# Changing an antibody against a fibronectin type III domain

The target is a fibronectin type III domain protein from Archangiaceae.

Target sequence: MDNLGPTVAITSPANGSSVFLSTAIQATAADNNAVTQVVFYDGATVIGTDTSAPYSLNWSTLFVSKGQHTLTARATDSAGNVTTSAPVVVTVH

Starting antibody Fv, numbered sequentially along each chain: VH: EVQLVESGGGLIQPGGSLRLSCAASGLTLSKNAMHWVRQAPGKGLEWVSVLLNGDWTFYADSVKGRFTISRNNSKNTLYLQMNSLRAEDTAIYYCARDPNTDSGSWGQGTLVTVSS VL: DIQMTQSPSSVSASVGDRVTITCRASQGIGNYLAWYQQKPGKAPQLLIYAADILLSGVPPRFSGSGSGTDFTLTITSLQPEDFASYYCQQFYPYSAQTFGGGTKVEIK

Predicted complex (target, then binder):
Amino acid sequence: MDNLGPTVAITSPANGSSVFLSTAIQATAADNNAVTQVVFYDGATVIGTDTSAPYSLNWSTLFVSKGQHTLTARATDSAGNVTTSAPVVVTVH
Amino acid sequence: EVQLVESGGGLIQPGGSLRLSCAASGLTLSKNAMHWVRQAPGKGLEWVSVLLNGDWTFYADSVKGRFTISRNNSKNTLYLQMNSLRAEDTAIYYCARDPNTDSGSWGQGTLVTVSS
Amino acid sequence: DIQMTQSPSSVSASVGDRVTITCRASQGIGNYLAWYQQKPGKAPQLLIYAADILLSGVPPRFSGSGSGTDFTLTITSLQPEDFASYYCQQFYPYSAQTFGGGTKVEIK
Repeated sequence: MDNLGPTVAITSPANGSSVFLSTAIQATAADNNAVTQVVFYDGATVIGTDTSAPYSLNWSTLFVSKGQHTLTARATDSAGNVTTSAPVVVTVH
Repeated sequence: EVQLVESGGGLIQPGGSLRLSCAASGLTLSKNAMHWVRQAPGKGLEWVSVLLNGDWTFYADSVKGRFTISRNNSKNTLYLQMNSLRAEDTAIYYCARDPNTDSGSWGQGTLVTVSS
Repeated sequence: DIQMTQSPSSVSASVGDRVTITCRASQGIGNYLAWYQQKPGKAPQLLIYAADILLSGVPPRFSGSGSGTDFTLTITSLQPEDFASYYCQQFYPYSAQTFGGGTKVEIK
């Protein structure tokens, strides 16, 4: 099977954790062809894009509703293949 | 070492426009929520605007409709477009990183004076 | 908007004194409060965030306390470099941020 896309995972924050203020979201991504970007999501909402490792953003919770939020990261490689990470559910205070 | 350097301030007549710039080094603006905060001479601090991750924007009521915050990612530069300026907009304008657990960087400010 | 009432507006103190500054929010803000120090002609510098967490490099003579509506910044042994203005700031979610009116700490 020809490999179709990059690997990607959110490494911080941990699934099930509580967050408040600005919180670093970190991801790893790898591919045989260069990873060209990682896009971070809260549900369907883009919350940031990073085009070079290390992939991260300082996520502000200033205008984020309290309660549970589902974070994902989407990695794109130079061939245009896209992979979405496993979800990470956090509770915003 | 994070550096934030504001520029574009000056003397302008009421009703005029200015665009402030905040050049960043040591941090990537697109990864951070960024604020404009102002301080009138001899007065306290007043929050003006924020540009959040994902390009969401919010403004203080006193500037809503007149000011626009934006960013150019390739230049790593934050902007504040100020239109319909009034005397009460006279202040030193700072750009600042969102407060968080590991930093709270501010620029040194640029003075805007609005007078006849 | 959430109003922050800061007191006192100024205090005259000597080196070695204990200084206490208070902020009261017009509604509960949990621990969404920061404290800043500003010296003349300089930008504010963050001292404390989340009401009571000192930023790295801030001397331990500074402390913050409180939650909800009532917050306190304490300097336990005032040093010459502490003569400055101090501001609280609320950053409660879904509201415009606001600052207290400031406290000028002056040498007696």

All structures here are predicted, and each change's effect is inferred from the modelled interface rather than measured.

## Heavy-chain R97H/N100A, light-chain F91P

What happens when three residues shrink together? Heavy-chain R97 grazes target N58, heavy-chain N100 rests on target S22, and light-chain F91 lies against target L21. The predicted effect is negative, with no reliable pose. Lost packing may contribute, but the changes cannot be separated.

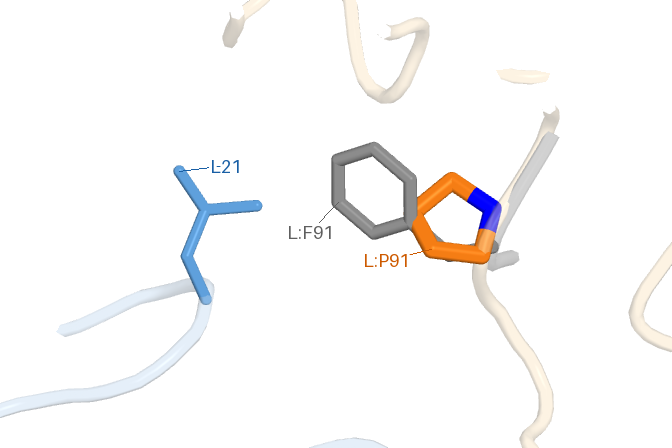
Light-chain F91P beside target L21, with the old side chain gray, the new one orange and target residues blue. Throughout, dashed lines are the polar contacts of just the one model drawn; the description keeps to bonds found in a majority of the models.

## Heavy-chain N53F

Can phenylalanine replace heavy-chain N53, which touches target L57 and hydrogen-bonds to the backbone of N58? This change is predicted to weaken binding sharply, leaving the docking uncertain. The ring cannot form that hydrogen bond and is probably too bulky.

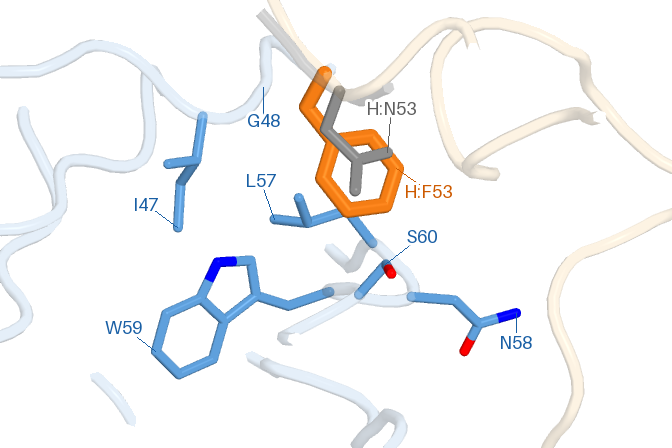
Heavy-chain N53F near target I47, L57 and N58.

## Heavy-chain K31T/D98Q, light-chain P93W

How much do two charges and a proline matter? Heavy-chain K31 forms a salt bridge with target D50, heavy-chain D98 hydrogen-bonds to target S22 and S60, and light-chain P93 brushes target L62 and V64. The candidate is computed to be highly unfavorable, without a dependable pose. Threonine cannot keep the salt bridge, one of several possible costs.

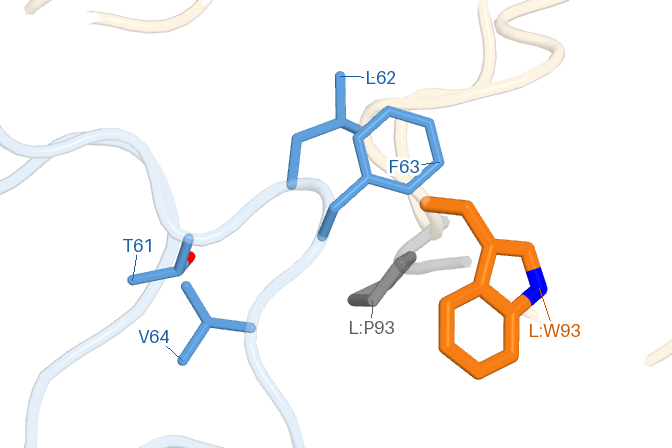
Light-chain P93W near target L62, F63 and V64.

## Heavy-chain N100F

Does a ring suit heavy-chain position 100, where asparagine meets target S22? The change is expected to enhance affinity, and this candidate becomes the incumbent. F100 packs against target L21 and L62, while heavy-chain K31 gains a hydrogen bond to target S56. Covering those greasy leucines likely explains the gain.

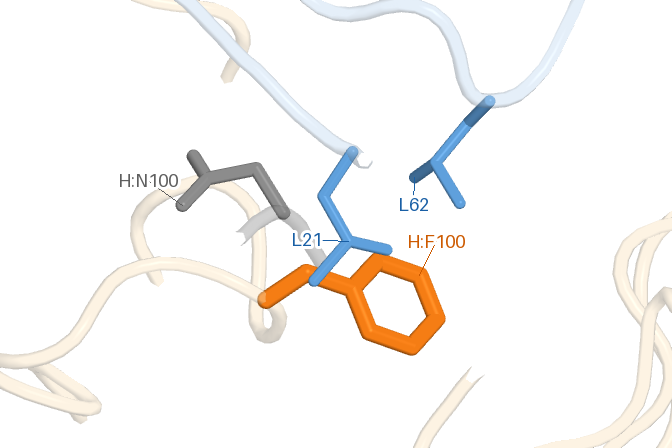
Heavy-chain N100F with target L21 and L62.

## Heavy-chain V50W

What if heavy-chain V50, which contacts target F63, grows into tryptophan? Predicted binding weakens greatly, and no convincing complex forms. The large indole probably takes up space that F63 needs.

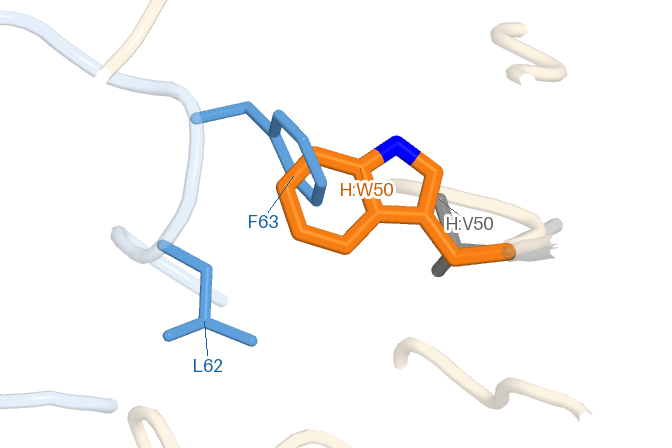
Heavy-chain V50W beside target L62 and F63.

## Heavy-chain N53Y/F100N, light-chain P93Q

Can the aromatic ring move from one loop to another? Heavy-chain N53 now touches target I47 and L57 and bonds to the N58 and S60 backbone. Heavy-chain F100 covers target L21 and L62, with light-chain P93 near target L62 and V64. The predicted effect is strongly negative and the pose unresolved. The candidate undoes the earlier gain and again puts a ring at 53, so several causes are plausible.

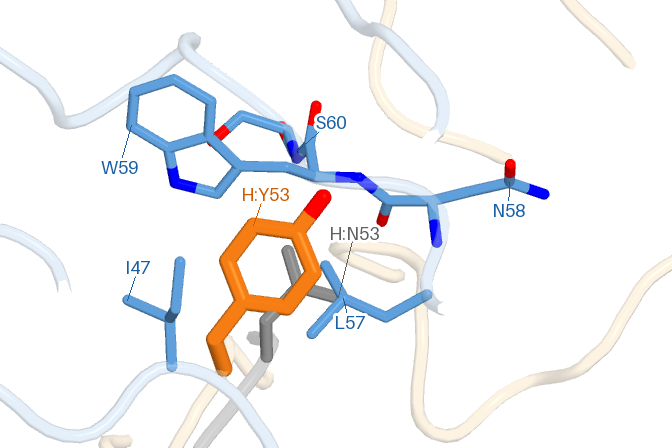
Heavy-chain N53Y near target I47, L57, N58 and S60.

## Heavy-chain F58Y, light-chain P93L

What do an added hydroxyl and a leucine do? Heavy-chain F58 leans on target F63, while light-chain P93 skims target L62 and V64. The pair is expected to reduce affinity greatly and yields no trustworthy pose. Losing proline may loosen the light-chain loop, though neither change is tested alone.

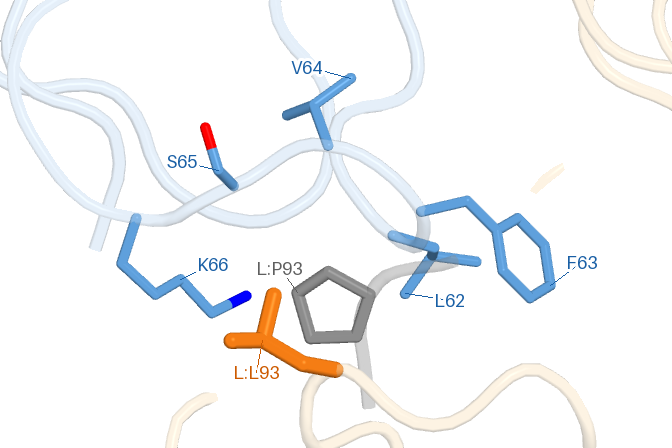
Light-chain P93L near target residues L62 through K66.

## Heavy-chain L52Y, light-chain S95T

Is there room for larger neighbors around target F63? Heavy-chain L52 packs against it, and light-chain S95 just reaches it. These changes are predicted to weaken binding severely, with no settled docking. Crowding by tyrosine is one possible reason.

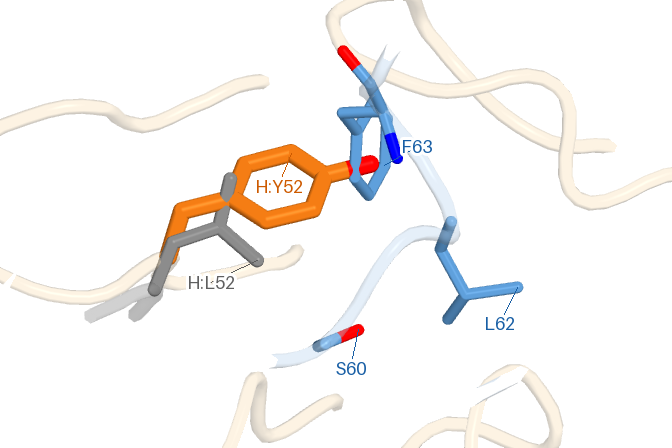
Heavy-chain L52Y with target S60, L62 and F63.

## Heavy-chain F58L, light-chain Y32I/Y94S

Can the antibody spare three rings? Heavy-chain F58 contacts target F63, and light-chain Y32 and Y94 contact target K66 and S65, respectively. Predicted affinity is essentially unchanged, so the incumbent stays. L58 and I32 keep their predecessors' partners, while S94 makes no lasting contact. Heavy-chain F100 trades target L21 for S22, and heavy-chain P99 gains a backbone bond to S22. The rings seem dispensable, although gains may offset losses.

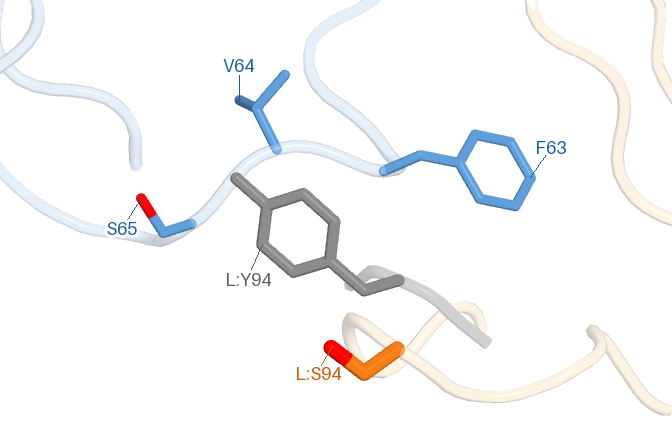
Light-chain Y94S near target F63, V64 and S65.

## Heavy-chain K31Y/A33L/F100L

How does a more hydrophobic first loop fare alongside leucine at 100? Heavy-chain K31 pairs with target D50 and hydrogen-bonds to P54, S56 and N58. Heavy-chain A33 grazes target N58 and S60, and heavy-chain F100 sits on target L21 and L62. The combination is computed to be very unfavorable, and its placement is unclear. Losing lysine's charge is a likely contributor.

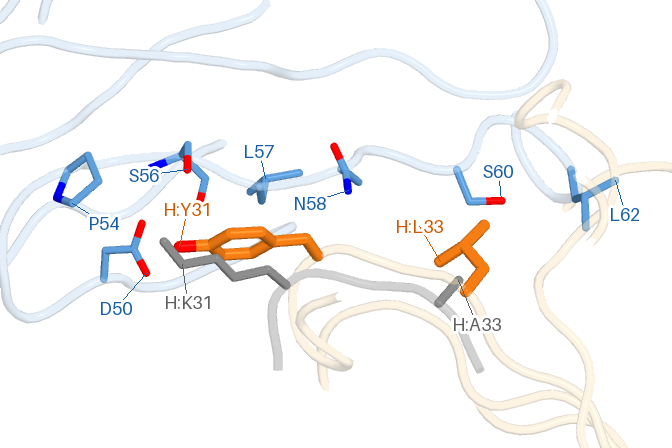
Heavy-chain K31Y/A33L near target D50, S56, N58 and S60.

## Heavy-chain N53F/D98N, light-chain Y49N

Does phenylalanine at 53 behave differently in new company? Heavy-chain N53 bonds to the backbone of target N58 and S60, heavy-chain D98 engages target S60 and L62, and light-chain Y49 lies on target L21. Expected affinity falls steeply, with no credible pose. N53F alone was already costly in the predictions, so little can be learned about its companions.

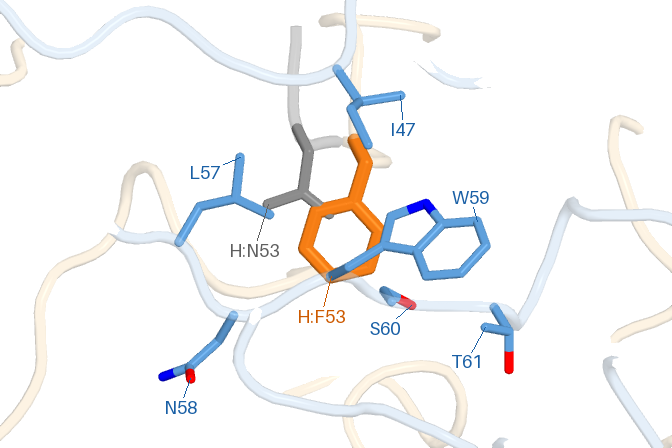
Heavy-chain N53F near target I47 and L57 through T61.

## Light-chain S95G

Does light-chain S95 matter when it only skims target F63? Its replacement is predicted to weaken binding. Glycine keeps the same faint contact, so the contacts offer no explanation. Extra loop flexibility is a possibility.

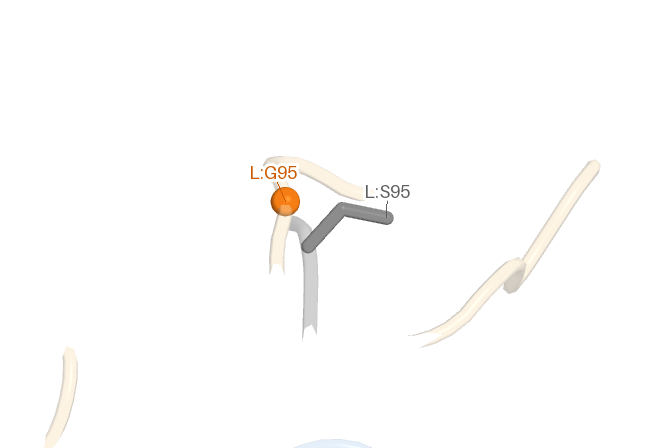
Light-chain S95G, with no target residue close enough to draw.

## Light-chain P93I/S95W

Could larger hydrophobic residues make more of this loop? Light-chain P93 lightly touches target L62 and V64, as S95 does target F63. The predicted effect is heavily negative, and the docking is doubtful. Added bulk or an altered loop shape could be responsible.

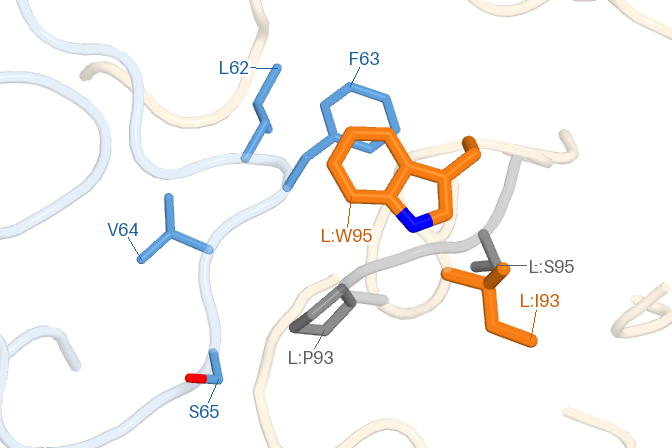
Light-chain P93I/S95W near target L62 through S65.

## Heavy-chain L52D, light-chain Y92R

What does charge do here? Heavy-chain L52 presses on target F63, and light-chain Y92 brushes target L62. The candidate is expected to reduce affinity drastically and has no well-defined pose. Burying either charge against these nonpolar residues would probably be costly.

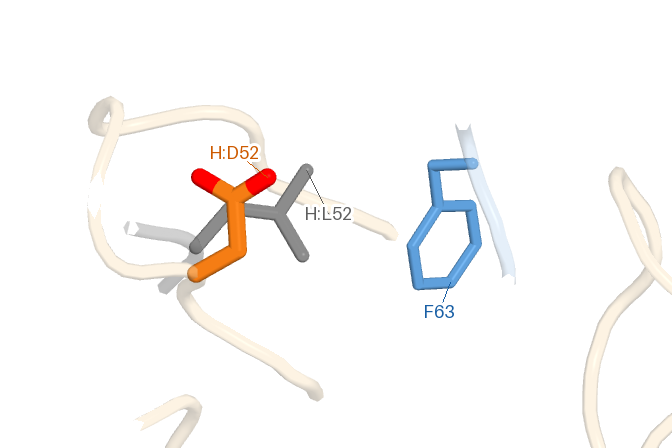
Heavy-chain L52D beside target F63.

## Light-chain P93K

What follows from changing only light-chain P93, at the edge of target L62 and V64? Lysine is computed to be strongly unfavorable, leaving no reliable complex. Every candidate replacing this proline has fared similarly, whatever the chemistry, which suggests that its ring holds the loop in shape.

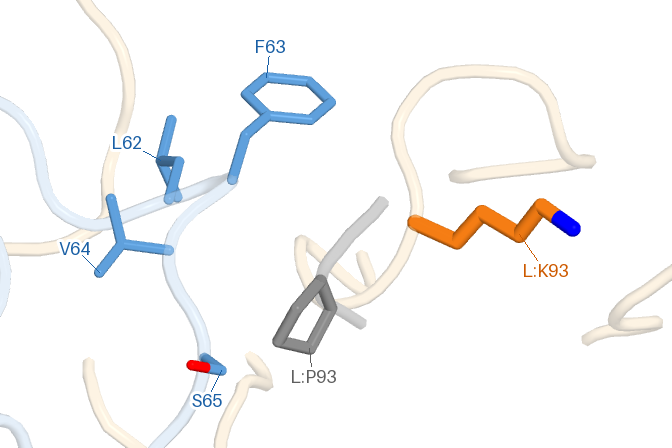
Light-chain P93K near target L62 through S65.

## Light-chain N31D/Y94P

What about an acid and another proline? Light-chain N31 has no persistent target contact, while Y94 rests on target S65. The pair is predicted to strengthen binding greatly and becomes the incumbent.

D31 only grazes target H93, and P94 only grazes target F63. Elsewhere, heavy-chain W47 and N32 gain packing against target F63 and N58, respectively. Heavy-chain P99 forms a backbone bond with target S22, while F100 leaves target L21. A stiffer loop might seat the antibody better, but the faint direct contacts do not explain the gain, and neither change can take sole credit.

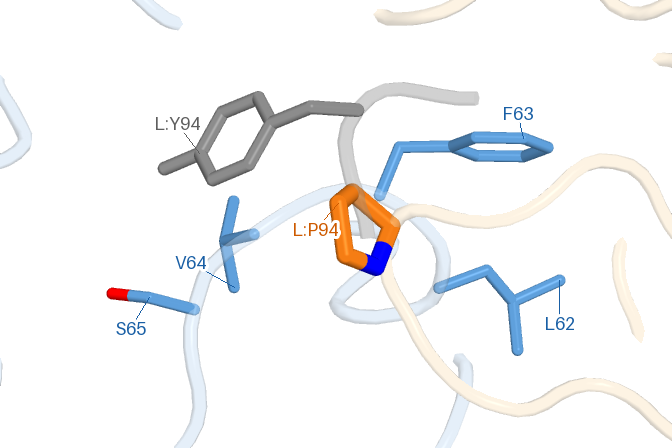
Light-chain Y94P near target L62 through S65.

## Heavy-chain N53T/G54N/F58Y

How does the second heavy-chain loop respond to small polar residues and a tyrosine? N53 now only brushes target I47 and L57 through S60, G54 skims target V46 through G48, and F58 meets target F63. The predicted effect is positive, making this the incumbent.

T53 hydrogen-bonds to the backbone of target I47. N54 bonds to the V46 and I47 backbone and packs against I47. Y58 stays on target F63, although heavy-chain W47 loses that contact, and light-chain Y49 gains target H93. The new bonds probably help by satisfying exposed backbone groups on the target strand, though no change is isolated.

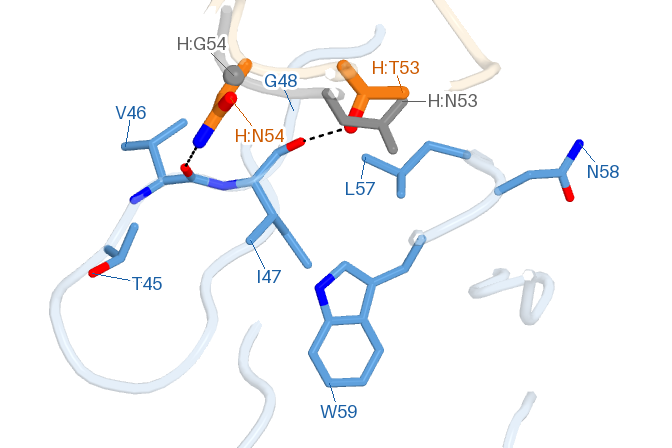
Heavy-chain N53T/G54N near target V46, I47 and G48.

## The resulting design

The best design carries heavy-chain N53T/G54N/F58Y/N100F and light-chain N31D/Y94P. It has a confidently modelled interface and is predicted to bind much more strongly than the starting antibody.

Final sequence: VH: EVQLVESGGGLIQPGGSLRLSCAASGLTLSKNAMHWVRQAPGKGLEWVSVLLTNDWTYYADSVKGRFTISRNNSKNTLYLQMNSLRAEDTAIYYCARDPFTDSGSWGQGTLVTVSS VL: DIQMTQSPSSVSASVGDRVTITCRASQGIGDYLAWYQQKPGKAPQLLIYAADILLSGVPPRFSGSGSGTDFTLTITSLQPEDFASYYCQQFYPPSAQTFGGGTKVEIK

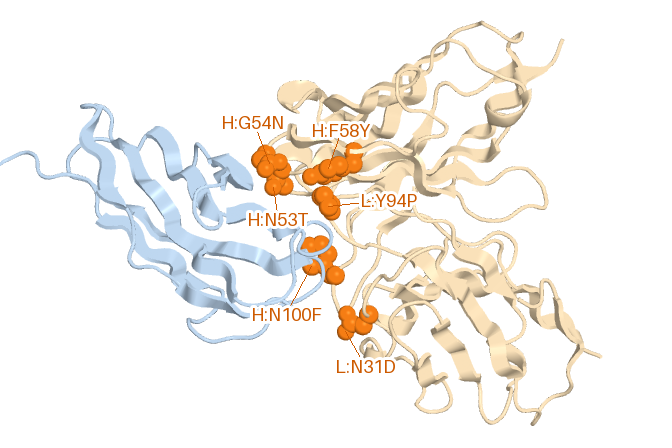
The final complex, with the target pale blue, the antibody pale orange and changed side chains as orange spheres.

## What this target wants

The predictions favor a close, largely nonpolar fit around target F63, supplied by heavy-chain H35, V50, L52 and Y58 and light-chain P93 and Q97. Target F20, L21 and L62 form another hydrophobic patch, covered by residues including heavy-chain P99 and light-chain Y49 and F91. Phenylalanine is preferred to asparagine at heavy-chain 100, though its partners shift to target S22 and N58 in the final model.

Polar sites call for matching chemistry. Heavy-chain K31 pairs with target D50, and light-chain D31 ultimately pairs with target K66. Heavy-chain D98 hydrogen-bonds to target S22 and S60, while small polar residues at heavy-chain 53 and 54 engage the backbone of target V46 and I47.

The predictions also favor prolines at light-chain 93 and 94, the latter tested only alongside N31D. They argue against rings at heavy-chain 53, tryptophan at heavy-chain 50 and glycine at light-chain 95. On evidence from combined changes only, they also discourage replacing heavy-chain K31 or placing bulk or charge at heavy-chain 52.